# Substitutions in a nanobody against an HPt domain-containing protein

The target is an HPt domain-containing protein from a Chloroflexota bacterium: MYVFNISIRVLDNYILRVGILQSMDDFDVEEWAEMQTKYVTHIISEIPKIKAALNSKDYEGLRIFGHNIKGSGGMYGFDDVTDVGFKMESLAKAEDFNSLEAVVGELETIINAKNCK

The starting nanobody, numbered sequentially along its chain, is: QVQLVESGGGLVQAGGSLRLSCAASGNISDKYIVGWYRQTPGSQRELVATIFGRNRRYAGNTNYVDSVKGRFTISGDNAKNTVYLQMSSLKPEDTAVYYCNLDQPSPSGSDTYTYWGQGTQVTVSS

The two are predicted to dock like this:
Amino acid sequence: MYVFNISIRVLDNYILRVGILQSMDDFDVEEWAEMQTKYVTHIISEIPKIKAALNSKDYEGLRIFGHNIKGSGGMYGFDDVTDVGFKMESLAKAEDFNSLEAVVGELETIINAKNCK
Amino acid sequence: QVQLVESGGGLVQAGGSLRLSCAASGNISDKYIVGWYRQTPGSQRELVATIFGRNRRYAGNTNYVDSVKGRFTISGDNAKNTVYLQMSSLKPEDTAVYYCNLDQPSPSGSDTYTYWGQGTQVTVSS
């Protein structure tokens, strides 16, 4: 019988957080780290295209890229990528070249920092 | 080694509903991330919604872009290796080809494999 009880929920939450059953229910640490690494590597590989889009004032291309990383960043555990995506999408809609240039630089900085091990 | 097949698209009047399916076959991991994207002619694919597969330790289970929140629902059926996109209150702006995408770890855990379906057309008439 499931009961609305804070103690029961705290215990369930604790078990999930410390991963007592993690080998059956979660990515293992190595698998998750590799998925995150591939996401980071993918974004790094896109930077030249994003810079080219900026230089050619392809604001629609920048908008779509920003939209996509806003939606995907948090799924891979990177809230800062989500935040940059939001800025990029908004600034591309506004066609604000100088602010976009700064945000592309911000993206490059944060993503390169994640590529460190 | 994974194939994704989208289905459920079609023609519907504004305000109507459709349910898209993304059926995965082949060597499906216990852990994956699925995204629905949409694309209009002359544009790049745009993200619509994402879901973690079977394991949910690292994030919330689902995510939606602002333009579809409250109208679209993504869900999964792990027994059928199928992810759904329930679309309600459809607008002409939702007209697009809808694609599903799947990311999963390789068997060794040392790589990530990405798969795309062929897409299904959704047309919303005014």

All structures and binding effects here are computed predictions; none are measured.

## R57S

What is your best estimate: does R57S, in the nanobody's CDR2, strengthen, weaken or preserve binding? It weakens it, by this prediction. R57 has no steady contact with the target, yet the serine variant cannot be placed with confidence. The contacts do not explain the loss.

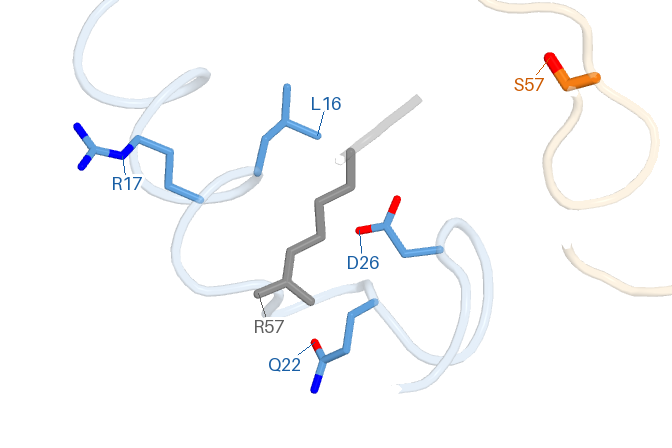
R57S, laid onto the parent's pose near target L16, R17, Q22 and D26, with the old side chain gray, the new one orange and target residues blue. Only one of the repeated predictions is pictured each time, with dashes for its possible hydrogen bonds; the text counts only contacts that most of the models share.

## D103E

Is D103E, in CDR3, an upgrade or a downgrade for binding? A predicted downgrade. D103 hydrogen-bonds to target Y76, while the glutamate variant has no reliable pose. The charge is unchanged, so the extra methylene may carry the carboxylate past its partner.

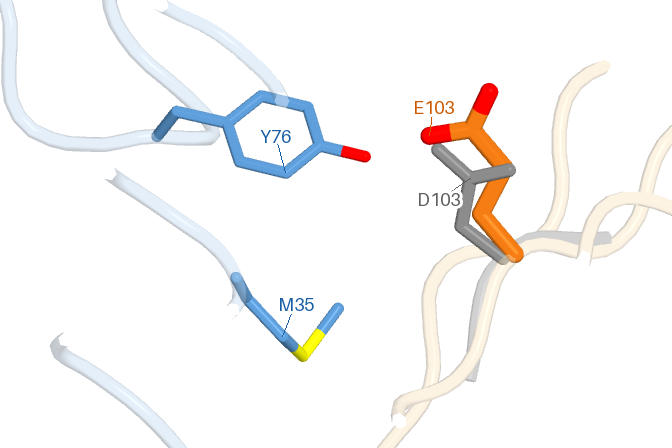
D103E, laid onto the parent's pose, with target M35 and Y76.

## R57N

If R57N were made in CDR2, would binding suffer? Yes, it is predicted to suffer badly. Arginine has no persistent contact to lose, but with asparagine the binding geometry becomes uncertain. Like serine, asparagine is shorter and neutral, so reach or positive charge may matter.

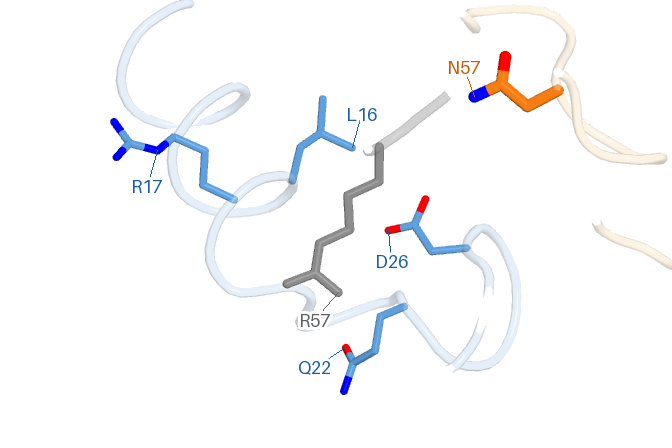
R57N, laid onto the parent's pose, with target L16, R17, Q22 and D26.

## Q104T

If Q104T in CDR3 were the only change, would binding remain the same? No, it is predicted to increase. Both residues only graze target M35. Elsewhere, nanobody T112 gains a backbone hydrogen bond to target K38, while nanobody D111 loses its salt bridge to that lysine. Threonine, branched close to the backbone, may favor a different loop shape. Q104T joins the parent sequence.

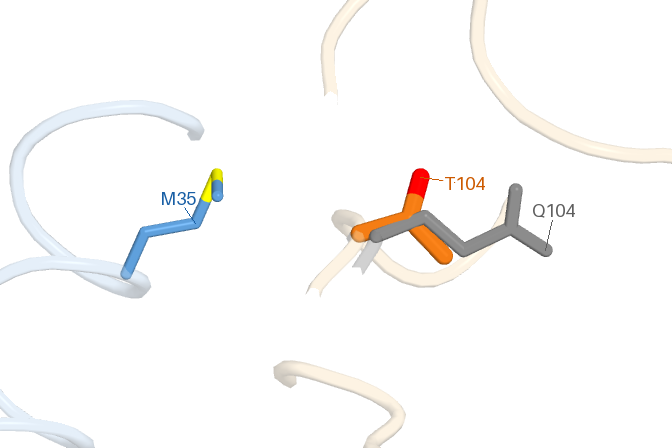
Q104T, with target M35.

## K31R

Would you expect K31R, in CDR1, to strengthen, weaken or preserve binding? It weakens it greatly, by this estimate. K31 lies against target D26 and F27, hydrogen-bonds to the D26 backbone and forms a salt bridge with target E31. Arginine keeps the charge but yields no dependable pose. Its broad, flat guanidinium group may not fit where lysine's compact tip does.

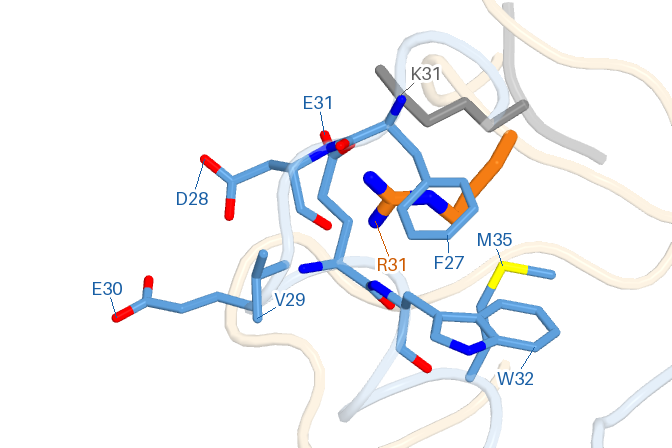
K31R, laid onto the parent's pose, with target residues including F27, E31 and W32.

## T50S

For binding, is T50S in CDR2 a step up or down? A large step down in the prediction. T50 rests against target M75, and the serine variant has no trustworthy placement. Serine keeps the hydroxyl but lacks the methyl group, which probably supplies the nonpolar contact with methionine.

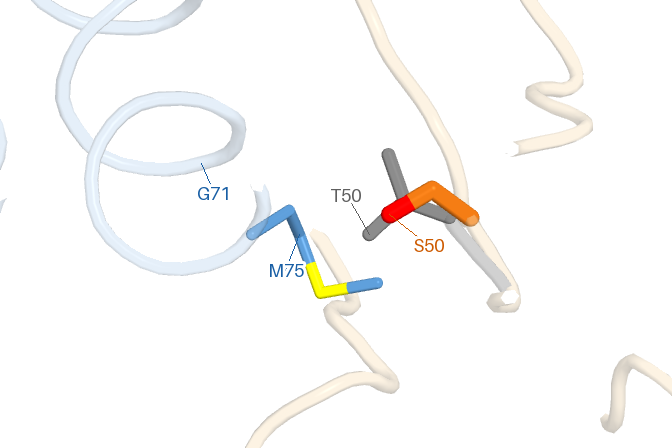
T50S, laid onto the parent's pose, with target G71 and M75.

## F52Y

Would binding suffer with F52Y in CDR2? No, it is expected to hold about steady. F52 packs against target F27 and W32, whereas tyrosine keeps only the F27 contact. An aromatic ring seems to serve with or without the hydroxyl. The parent sequence retains phenylalanine.

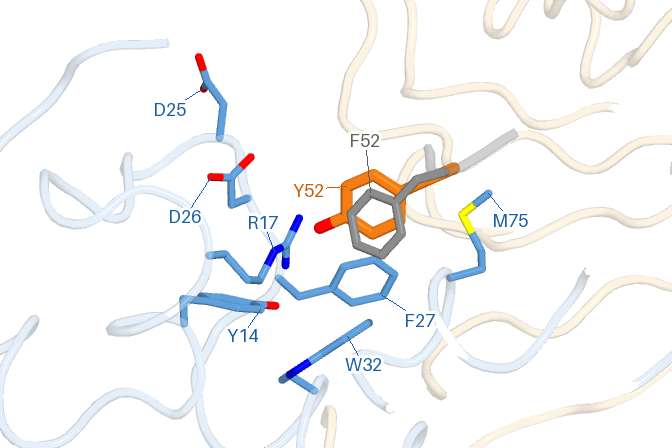
F52Y, with target residues including F27, W32 and M75.

## N55R

With N55R in CDR2 as the only difference from the parent sequence, would binding stay the same? No, predicted binding increases. N55 has no lasting contact in this parent, while R55 makes a hydrogen bond involving backbone with target D26. A positive side chain may also suit this acidic stretch of the target, although no salt bridge appears. N55R is carried forward.

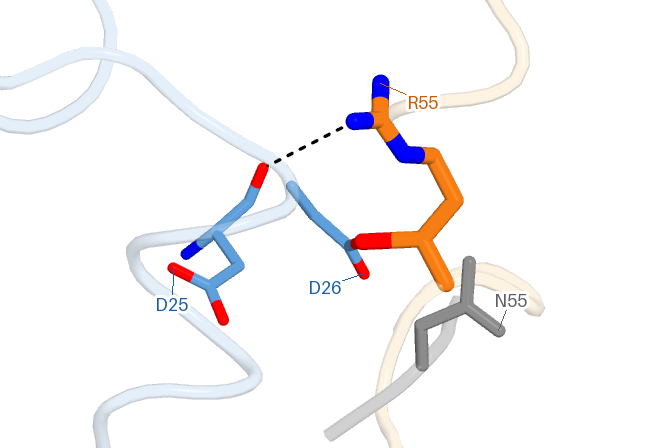
N55R, with target D25 and D26.

## T112E

By your estimate, does T112E in CDR3 strengthen, weaken or preserve binding? It strengthens it, as computed. T112 packs against target M35 and K38 and has a backbone hydrogen bond to K38, whereas E112 merely brushes that lysine.

The gains lie elsewhere. Nanobody D103 now packs against target M35 and Y76, and nanobody Y113 against K38. Nanobody D111 no longer sits close to the like charge of target E34, though nanobody Y58 loses its contact with target Q22. The benefit therefore seems to come from CDR3 resettling. T112E enters the parent sequence.

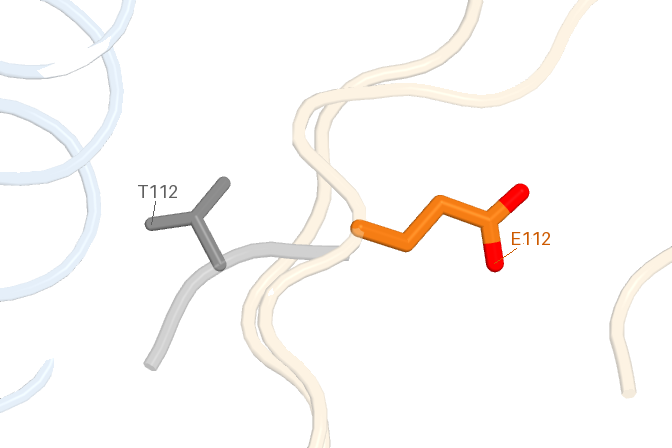
T112E, with the old binder laid onto the new pose and no target residue close enough to be drawn.

## I33T

Is the CDR1 variant I33T an upgrade or a downgrade? A steep downgrade in predicted binding. I33 sits against target M35 and Y76, and with threonine the complex cannot be modelled confidently. A smaller, polar side chain probably covers this hydrophobic patch poorly.

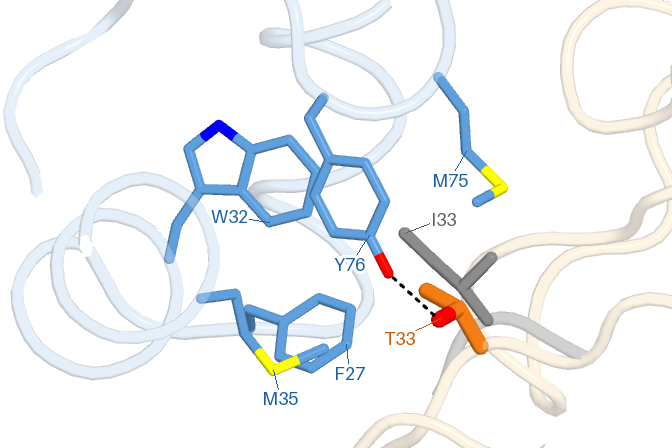
I33T, with target F27, W32, M35, M75 and Y76.

## Y113Q

If Y113Q were made in CDR3, would binding suffer? Yes, and heavily, the prediction says. Y113 spans target K38, Y39 and H42, while glutamine contacts only K38. A new backbone hydrogen bond from nanobody S110 to K38 does not compensate. Tyrosine's broad ring likely provides a packing surface that a flexible amide cannot.

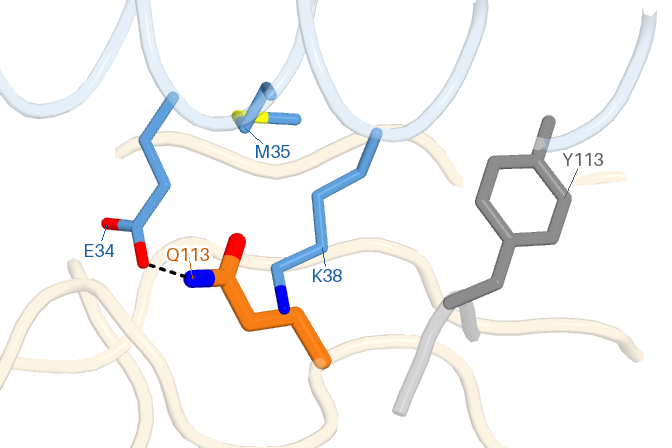
Y113Q, with the old binder laid onto the new pose, beside target E34, M35 and K38.

## T50S on the updated parent sequence

Now that the parent sequence includes N55R and T112E, would T50S in CDR2 leave binding the same? No, predicted binding falls sharply. T50 still contacts target M75, and serine again leaves the pose in doubt. The same result in two backgrounds supports a role for the methyl group.

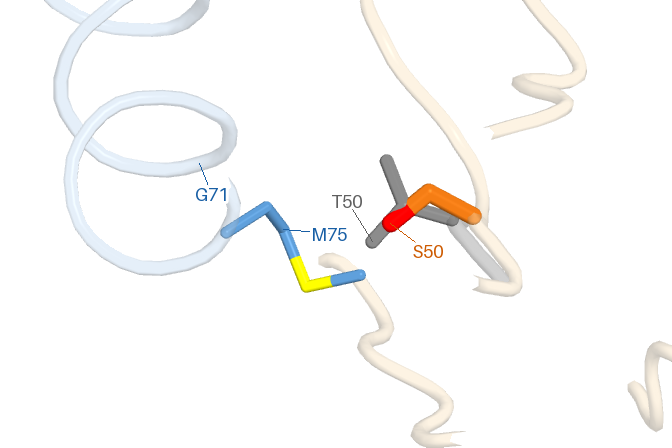
T50S, laid onto the updated parent's pose, with target G71 and M75.

## I33F

What would you estimate for I33F in CDR1: stronger, weaker or unchanged binding? Much weaker, by this estimate. Isoleucine fits against target M35 and Y76, but phenylalanine produces no convincing pose. Since both a smaller polar residue and a larger nonpolar one lose ground, this site appears to select for shape as well as hydrophobicity.

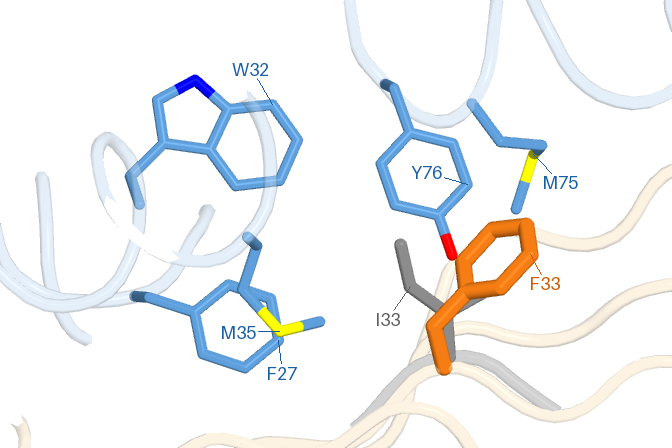
I33F, laid onto the parent's pose, with target F27, W32, M35, M75 and Y76.

## P105R

Does P105R in CDR3 upgrade or downgrade binding? It is a major predicted downgrade. P105 packs against target F27, E31 and M35. Arginine keeps the last two and adds contact and a salt bridge with target E34, but loses F27. Nanobody D103 also loses target M35, and nanobody Y113 loses target Y39 and H42. Proline's rigid ring may hold the loop in a shape worth more than the new ion pair.

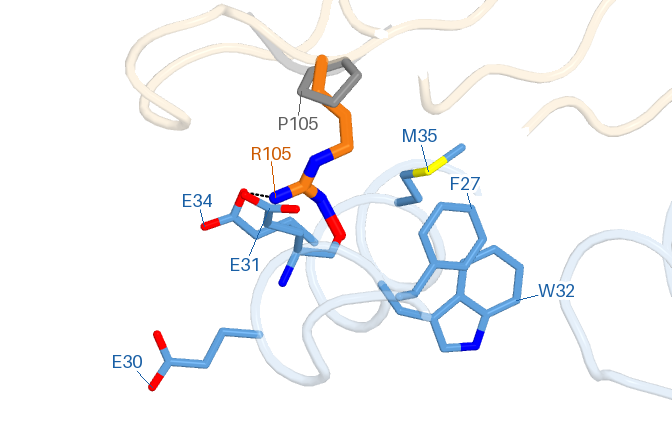
P105R, with target residues including F27, E31, E34 and M35.

## R57Y

Would binding suffer if CDR2 carried R57Y? Yes, the computed loss is large. R57 only skims target M24, while tyrosine packs against target I20 and M24, so the added contact does not explain the result. Serine, asparagine and tyrosine all remove a positive charge, which may be useful toward this acid-rich target.

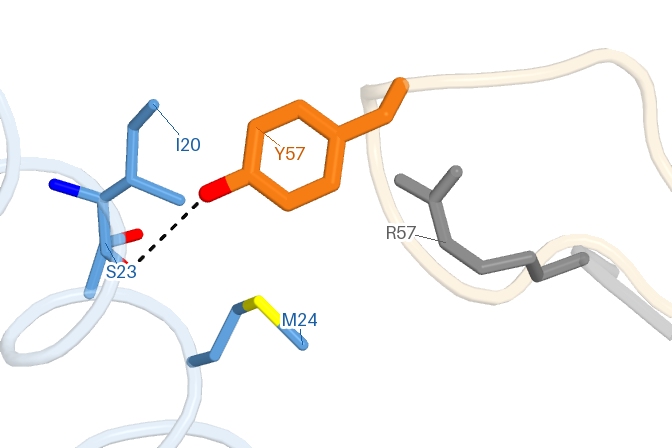
R57Y, with the old binder laid onto the new pose, beside target I20, S23 and M24.

## What this target wants from a binder

The best design carries Q104T, N55R and T112E. It has a confidently modelled interface and is predicted to bind far better than the starting nanobody.

Its sequence is: QVQLVESGGGLVQAGGSLRLSCAASGNISDKYIVGWYRQTPGSQRELVATIFGRRRRYAGNTNYVDSVKGRFTISGDNAKNTVYLQMSSLKPEDTAVYYCNLDTPSPSGSDEYTYWGQGTQVTVSS

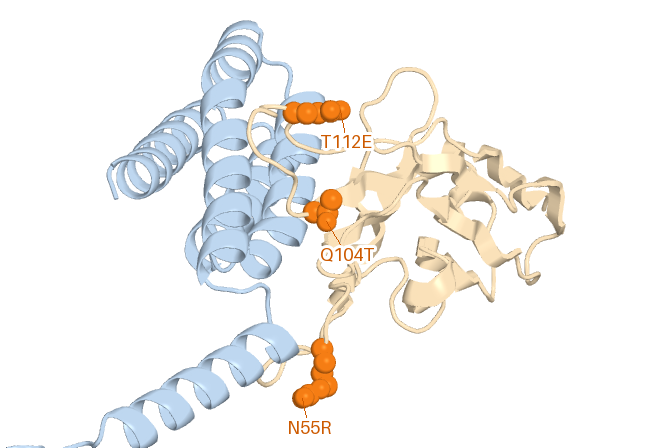
The final complex, with the target pale blue, the binder pale orange and side chains that differ from the start as orange spheres.

The predictions favor closely fitted cover over target F27, W32, M35, M75 and Y76. On the nanobody, that means isoleucine at 33, threonine at 50, phenylalanine or tyrosine at 52, and proline at 105. Nanobody Y113 extends the cover across target K38, Y39 and H42.

They also favor charged side chains of the appropriate length. Nanobody K31 pairs with target E31, and nanobody D103 hydrogen-bonds to target Y76 and, in the final design, forms a salt bridge with K38. Nanobody T104 adds a backbone hydrogen bond to that lysine. R55, R57 and E112 are preferred on the nanobody despite lacking steady contacts in the final model.

The nanobody's framework contributes too: Q44, R45, E46, L47, N63 and V65 together engage target R63, I64, H67, N68 and G71. No trial varies these positions, so their preferences remain unknown.

The predictions argue against resizing the nanobody's residues at 33 and 50, swapping K31 or D103 for a larger residue of the same charge, removing the charge at 57, or giving up the rings at 105 and 113 for new polar contacts.